# Shaping a nanobody against an actinomycete RNA-binding protein

The target is an RNA-binding protein from Actinomycetes, possibly a single domain of it. Its site combines a helix bearing an exposed aspartate with hydrophobic strands and their neighbouring loops.

Target sequence: MADPSAGPLDVPIRDTSIRLGQFLKLAGLIDSGADAKSVIADGLVTVNGEVEHRRGRQLHPADVVVLAGRAARVTLFGG

Starting nanobody (VHH): DVQLVESGGGLVQPGGSLRLSCAASGFTLSDYAMNWFRQAPGKEREFIGAIGPSRGTLYYAVSEKGRFTISRDNSKNTLYLQMNSLRPEDTAVYYCAAMGSTTSNSAWDYFRYWGQGTLVTVSS

Predicted starting complex, target first:
């Protein structure tokens, strides 16, 4: 089994984009009970290697999100 | 000269408590999102929790027990992990890490600074 931490988990989305806050929950990077707004605003999340403070940041296919040392990449649903 | 140094590990009986320290030098801890991880022998590194740089927003791994608490003392430039109700399954090397920018997909590359780790052994 390849090392799961070697690359991001591919997470498909239904639309052509998704907001960062929604993606964190969809990808399972943040549990449903956590306050994604505060986690993002206080600098705990990166997008493509840079800290992102906006929960509404639009993500597109190939974008990589990291929280808590786990990475997820946006992919197209059905693709 | 940048360093993170964990301390406070040791041997503890099941049900016991330990407080780990992560002392930073060469940078200001509160400028970074700080994380605790652990790694048991033969297992992948496991996220424990994080504290944000500005307001100190806490985020913990999903856990049924809530046994661990992260705090920070900015006057001492030190991060803490309070561990209660310890179990043999908590035996691991515990690391602190400062989050930074990265150009890689590897989880190791998302953290700018790492400590060397401190061993916690929970055994009767």
């Amino acid at each position: 089994m390849a090392d799961p931490s070697a690359g991001p988990l591919d997470v498909p989305i239904r639309d052509t984009s998704i907001r960062l806050g929604q993606f964190l929950k969809l990808a399972g990077l943040i549990d449903s009970g956590a306050d994604a707004k505060s986690v993002i605003a206080d600098g705990l999340v990166t997008v493509n290697g840079e800290v992102e403070h906006r929960r509404g940041r639009q993500l597109h296919p190939a974008d990589v999100v990291v929280l808590a040392g786990r990475a997820a990449r946006v992919t197209l649903f059905g693709g | 000269d940048v360093q993170l140094v964990e301390s406070g590990g040791g041997l503890v009986q099941p049900g016991g408590s330990l407080r780990l320290s992560c002392a930073a030098s060469g940078f200001t801890l509160s400028d970074y999102a700080m994380n605790w991880f652990r790694q048991a022998p033969g297992k992948e590194r496991e996220f424990i929790g994080a504290i944000g740089p500005s307001r100190g927003t806490l985020y913990y791994a999903v856990s049924e027990k809530g046994r661990f608490t992260i705090s920070r003392d900015n006057s001492k430039n030190t991060l803490y992990l309070q561990m209660n109700s310890l179990r043999p399954e908590d035996t691991a090397v515990y690391y602190c890490a400062a989050m930074g920018s990265t150009t890689s997909n590897s989880a190791w590359d998302y953290f700018r600074y790492w400590g060397q780790g401190t061993l916690v052994t929970v055994s009767s």

Numbering runs sequentially along each chain, without an antibody scheme. Initially, the binder's CDR2 loop meets target Asp42 and the surface around Ile30, Val39 and Leu67, while CDR3 rests on target Leu44, Thr46, Val66 and Gly69.

Each round ranks a variant against the incumbent, the best design so far. All structures, and all gains, losses and ties, are computed rather than measured.

## Round 1: S54D+Y110K+F111Y

How is S54D+Y110K+F111Y expected to bind relative to the start? Likely far worse.

Binder Tyr110 lies against target Val66 and Phe111 against target Gly69, while Ser54 has no lasting partner. The variant cannot be placed reliably. New charges beside hydrophobic Val66 or acidic Asp42 on the target may be responsible, but the substitutions cannot be separated.

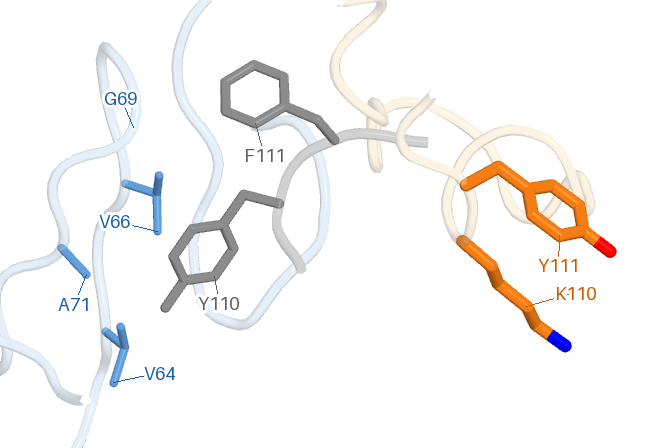
Y110K+F111Y overlaid on the earlier pose near target Val66 and Gly69, with old side chains gray, new ones orange and target residues blue. Each close-up shows one of several predicted models, with close polar atoms joined by dashes; the discussion ignores those that don't recur across predictions.

## Round 2: Y110I+F111Y

After Y110I+F111Y, does predicted binding go down? No, it goes up, and both substitutions carry forward.

In CDR3, Ile110 keeps the hydrophobic contact with target Val66. Tyr111 still covers target Gly69 and, now carrying a hydroxyl, hydrogen-bonds to its backbone. Binder Ala107 also reaches target Gly69 and Arg70, and Trp108 reaches target Pro4. The added bond plausibly helps, though neither substitution is tested alone.

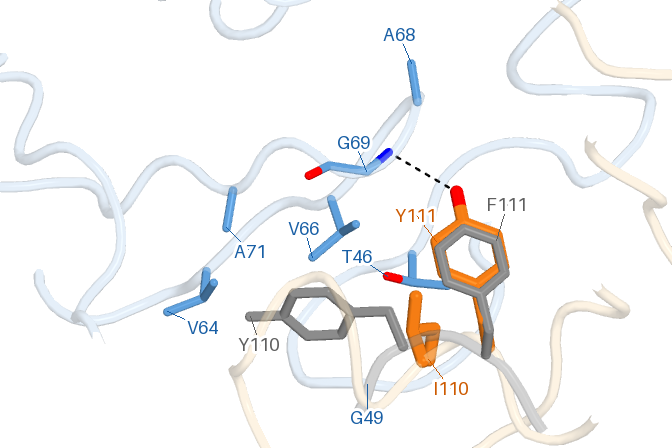
Y110I+F111Y beside target Val66, Ala68 and Gly69.

## Round 3: Y59W+T102S+I110L

If we swap in Y59W+T102S+I110L, does the modelled hold change? Yes, it weakens.

In CDR2, Trp59 retains much of the tyrosine's packing but loses target Ala34 and a hydrogen bond to the target Asp31 backbone. Binder Ser102 preserves threonine's backbone bond with target Gly49, and Leu110 touches more of the target than isoleucine does. The missing tyrosine hydroxyl is therefore a reasonable suspect.

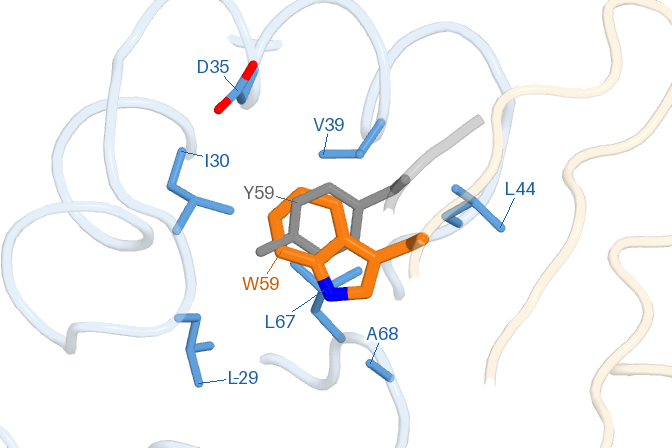
Y59W beside target Ile30, Val39 and Leu67.

## Round 4: G56R+T57H+S101H

Could G56R+T57H+S101H cost the binder some grip? Yes, the predicted grip loosens sharply.

In the incumbent, Gly56 and Thr57 both hydrogen-bond to target Asp42, while Ser101 only grazes target Gly49 and Glu50. No dependable complex emerges for the variant. Larger side chains may disrupt the CDR2 turn that surrounds the aspartate.

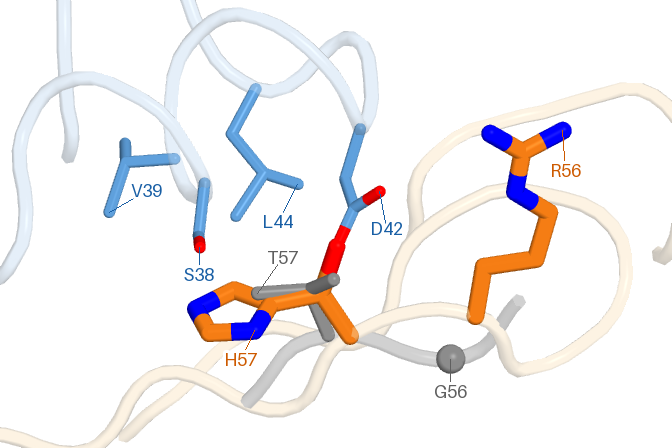
G56R+T57H beside target Ser38, Val39 and Asp42.

## Round 5: Y59D+M99D

Does Y59D+M99D give the target a stronger partner? No, a much weaker one is predicted.

Binder Tyr59 covers target Ile30, Ala34, Val39 and Leu67, and Met99 in CDR3 lies on target Leu44 and Thr46. With aspartates there, the binding position becomes uncertain, probably because burying charge against largely nonpolar surfaces is costly.

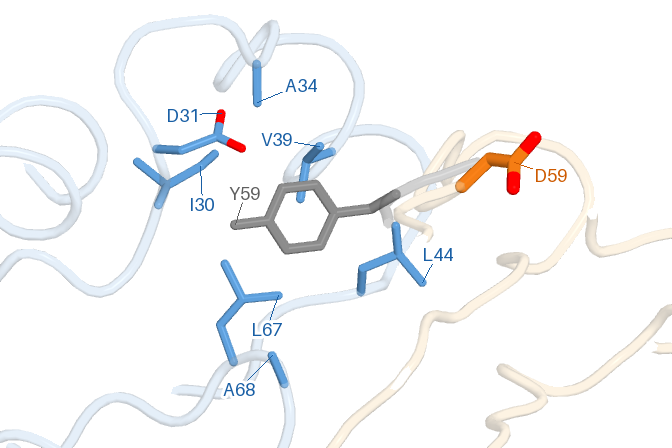
Y59D overlaid on the earlier pose near target Ile30, Val39 and Leu67.

## Round 6: M99I+I110Y

Is M99I+I110Y a stronger binder than the incumbent? No, it is computed to be weaker.

Binder Ile99 keeps target Thr46 but loses Leu44, which binder Ala33 now touches. Tyr110 keeps target Val66 and adds Gly49, while binder Ala107 leaves target Arg70. These mixed changes do not clearly explain the loss.

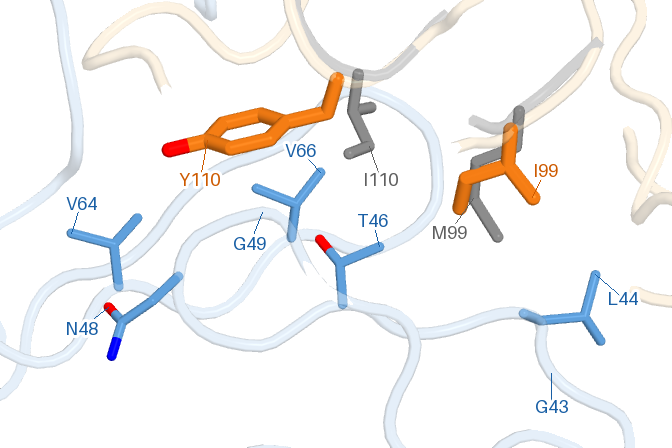
M99I+I110Y beside target Leu44, Thr46 and Val66.

## Round 7: G52R+T102L

What is the expected effect of G52R+T102L? Binding is likely to be severely impaired.

Binder Gly52 skims target Asp42 and Leu44, and Thr102 pairs its backbone with that of target Gly49. The variant has no trustworthy placement. Arginine may not fit where glycine sits, although leucine could also disturb CDR3.

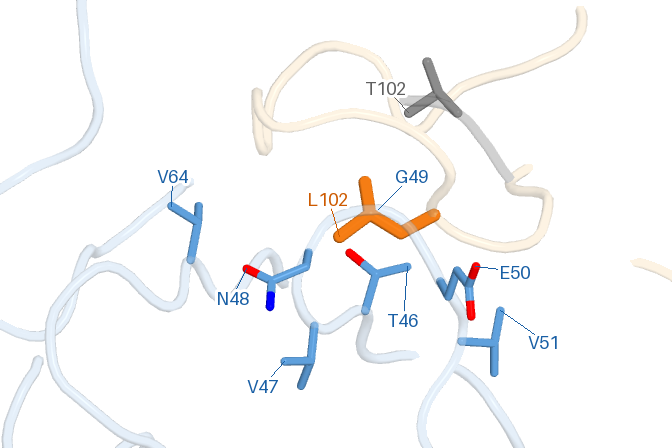
T102L overlaid on the earlier pose near target Asn48, Gly49 and Glu50.

## Round 8: P53A+S101D

Does predicted binding fall after P53A+S101D? No, it stays about level, and the incumbent remains.

Binder Pro53 simply rests on target Asp42. Alanine, which has the backbone NH that proline lacks, hydrogen-bonds to it, as do binder Ser54 and Arg55. Asp101 replaces serine's light touch with a bond to the target Val51 backbone, but presses against target Glu50. Repulsion between these acids may offset the new bonds.

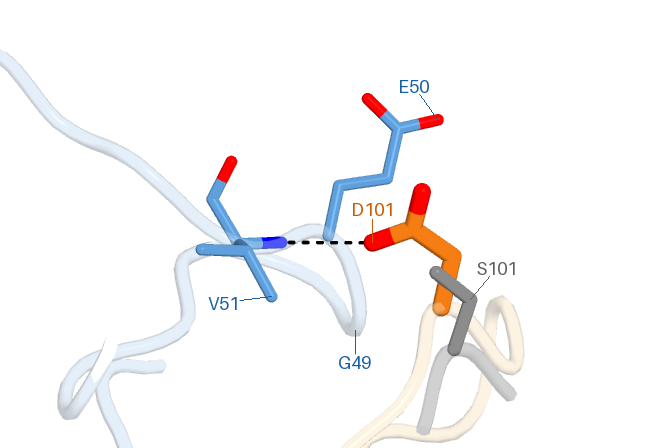
S101D beside target Gly49, Glu50 and Val51.

## Round 9: G52N+N105F

With G52N+N105F, does the binder hold on any differently? Yes, its predicted hold is far poorer.

In the incumbent, Gly52 lies near target Asp42 and Leu44, and Asn105 in CDR3 touches target Val64. The variant yields no convincing complex. Crowding at binder position 52 is again possible, but so is a poor fit for the bulky phenylalanine.

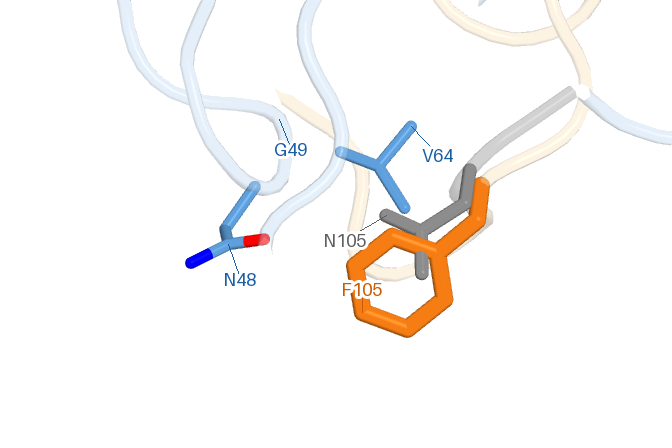
N105F beside target Asn48, Gly49 and Val64.

## Round 10: G56R+S104R

Might G56R+S104R loosen the modelled grip? Yes, greatly.

Binder Gly56's backbone bond to target Asp42 gives way to a glancing arginine contact. Arg104, replacing an unengaged serine, only brushes target Gly49. Gains elsewhere, including a bond from binder Gly52 to target Asp42, do not compensate. The turn may need backbone angles that glycine adopts most easily.

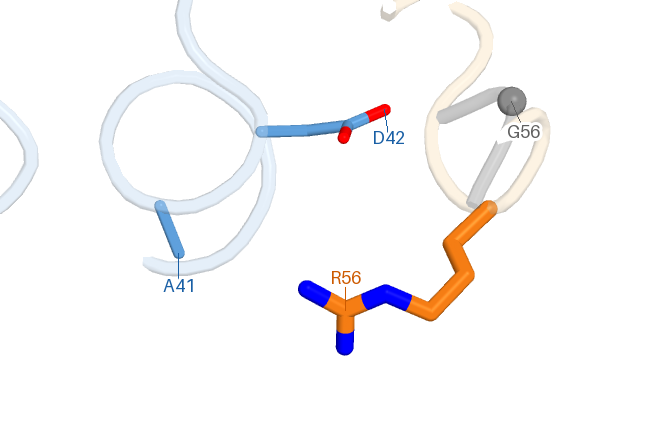
G56R beside target Ala41 and Asp42.

## Round 11: T57N+N105V

Would T57N+N105V make a stronger partner for the target? No, the prediction is for a far weaker one.

Binder Thr57 touches target Ser38 and bonds to Asp42 through both backbone and hydroxyl, while Asn105 meets target Val64. The variant's position is unresolved. Asparagine is polar too, but may miss threonine's geometry; the valine could also contribute.

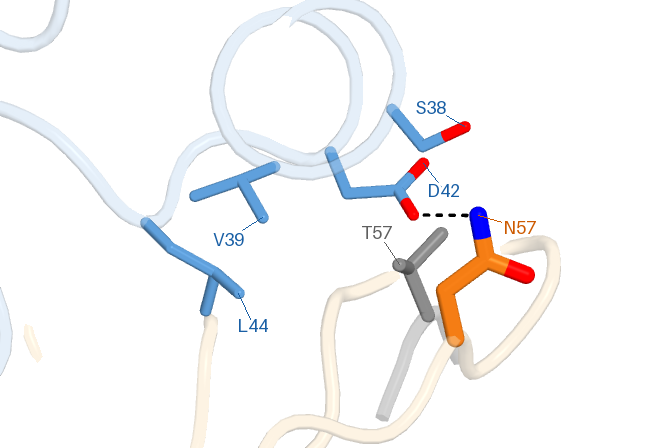
T57N beside target Ser38, Val39 and Asp42.

## Round 12: G56L+T57E+Y111I

Is G56L+T57E+Y111I predicted to bind more strongly? No, much more weakly.

All three original residues form hydrogen bonds, binder Gly56 and Thr57 with target Asp42, and Tyr111 with target Gly69. No reliable arrangement replaces them. Glutamate would plausibly repel the aspartate, and isoleucine has no hydroxyl to offer.

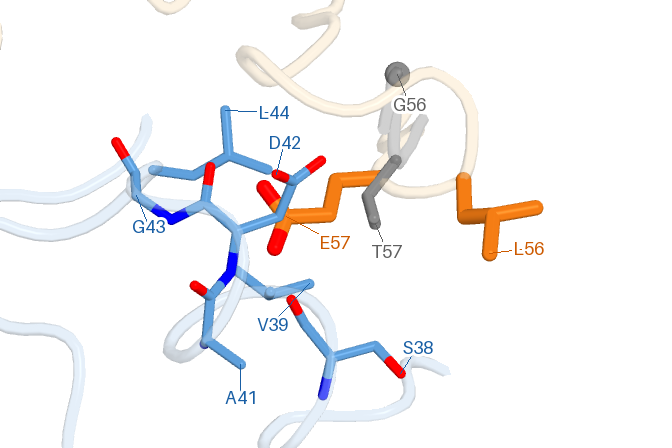
G56L+T57E overlaid on the earlier pose near target Ser38 and Asp42.

## Round 13: M99T+S106N

How should we expect M99T+S106N to compare with the incumbent? Binding is likely improved, and both substitutions carry forward.

Binder Thr99 only grazes target Thr46, giving up methionine's packing there and on Leu44. Asn106 loses serine's bond to the target Pro4 backbone. Elsewhere, binder Thr57 gains target Leu44 and Tyr59 gains target Ala68, while Ala107 leaves target Gly69 and Arg70. The local contacts do not explain the improvement; perhaps a smaller residue 99 lets CDR2 settle differently.

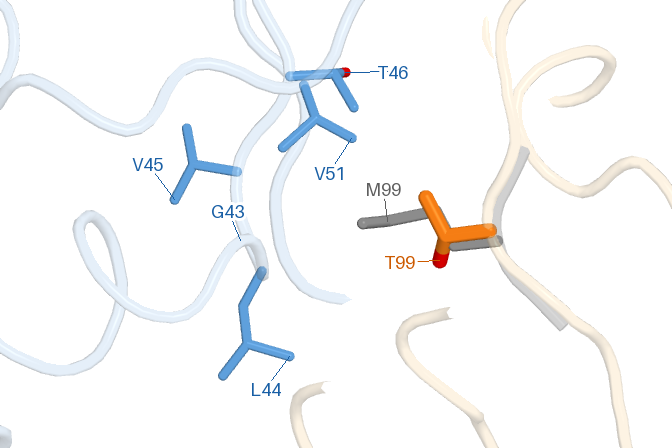
M99T beside target Leu44, Thr46 and Val51.

## Round 14: P53A+N106S+I110Y

After P53A+N106S+I110Y, does computed binding drop? No, it rises, and this variant becomes the incumbent.

Binder Ala53 again trades proline's packing for backbone bonds to target Asp42, joined by binder Ser54. Ser106 lightly touches target Pro4 and Ala6, where asparagine has no steady contact. Whereas Ile110 lies on target Thr46 and Gly49, Tyr110 spreads over target Val64, Val66 and Ala71.

Both the bonds and the aromatic packing may help. Since I110Y also appears in round 6's weaker variant, its value may depend on its neighbours.

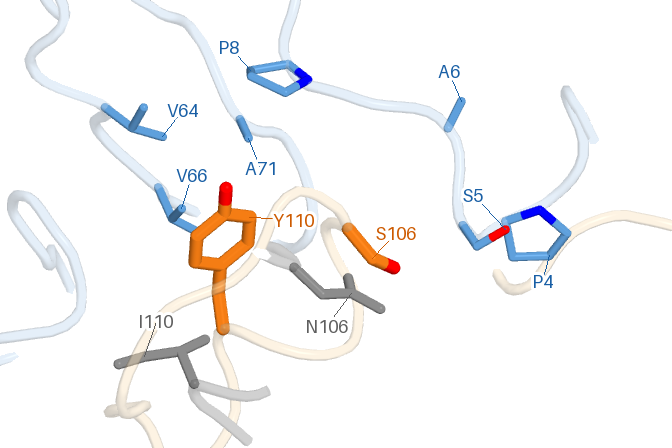
N106S+I110Y beside target Pro4, Val64, Val66 and Ala71.

## Round 15: Y59M+T99M

If we introduce Y59M+T99M, does the predicted hold differ? Yes, the binder loses some hold.

Binder Met59 keeps only target Leu67, giving up tyrosine's contacts with Ile30, Ala34 and Leu44 and its bond to the Asp31 backbone. Binder Met99 sits more firmly on target Thr46 than threonine does. Losing the ring and hydroxyl seems a likely cause, though the larger residue 99 may share the blame.

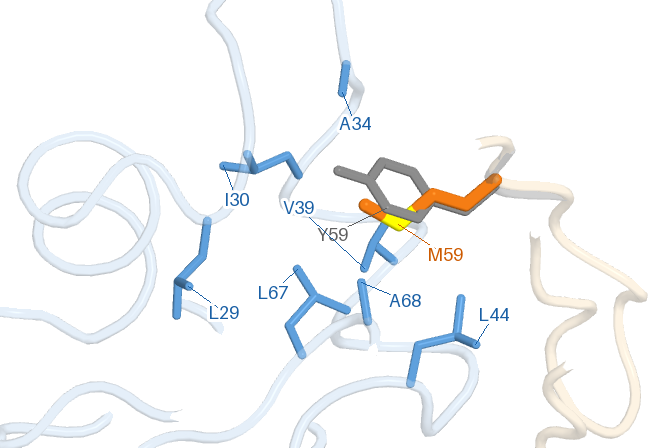
Y59M beside target Ile30, Ala34 and Leu67.

## Round 16: S54N+T57K

Could S54N+T57K reduce the grip? Yes, it is predicted to loosen.

Binder Lys57 retains threonine's packing and backbone bond, but exchanges the side-chain bond to target Asp42 for one to Ser38. Binder positions 53 and 54 also lose backbone bonds to that aspartate. The new bond apparently cannot make up for the thinner network.

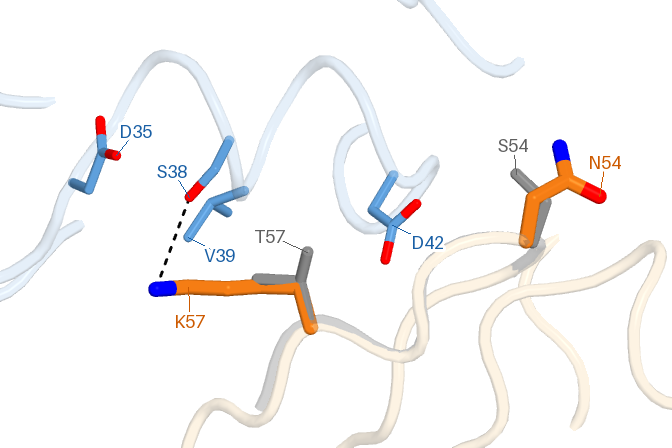
S54N+T57K beside target Ser38, Val39 and Asp42.

## Round 17: A33Q+W108N+Y110L

Does A33Q+W108N+Y110L offer the target a stronger partner? No, a far weaker one is expected.

In the incumbent, Ala33 of CDR1 meets target Leu44, Trp108 skims target Pro4 and Ser5, and Tyr110 covers target Val64, Val66 and Ala71. The variant cannot be positioned with confidence. Glutamine may crowd the target's leucine, and removing two aromatic rings may reshape CDR3.

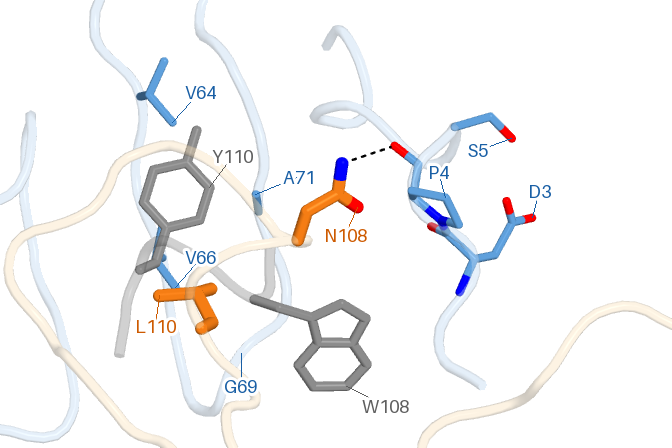
W108N+Y110L beside target Pro4, Val64 and Val66.

## The resulting design

The best design is that of round 14. It differs from the start by P53A+M99T+F111Y and is predicted to bind far better, with a confidently modelled interface.

Final sequence: DVQLVESGGGLVQPGGSLRLSCAASGFTLSDYAMNWFRQAPGKEREFIGAIGASRGTLYYAVSEKGRFTISRDNSKNTLYLQMNSLRPEDTAVYYCAATGSTTSNSAWDYYRYWGQGTLVTVSS

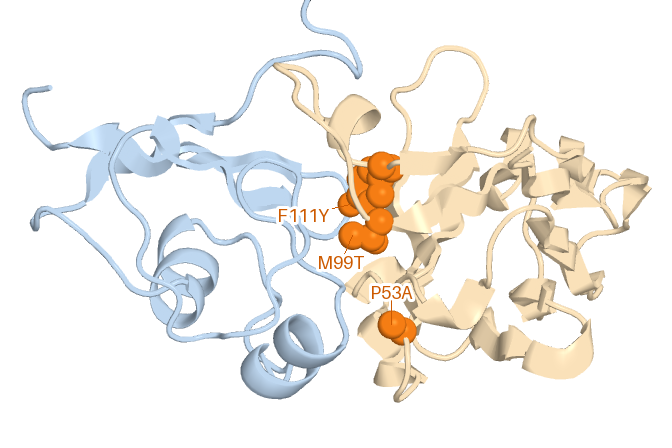
The final complex, with the target pale blue, the binder pale orange and the P53A+M99T+F111Y side chains as orange spheres.

## What this target wants

The predictions favor a compact CDR2 turn that surrounds target Asp42 with hydrogen bonds: glycine at binder positions 52 and 56, alanine with its free NH at 53, and threonine at 57. Binder Tyr59 combines hydrophobic packing with a bond to the target Asp31 backbone.

In CDR3, they favor tyrosine at 111, bonding to the backbone of target Ala68 and Gly69, and a small threonine at 99. Position 110 suits a hydrophobic side chain, with tyrosine covering the target's valines in the best design. Binder Ala33 and framework Phe37 and Phe47 add nonpolar support.

Because substitutions come in groups, these preferences are inferences. The predictions argue against bulk in the CDR2 turn, replacing binder Thr57 or Tyr59, and placing charge against the target's hydrophobic patches.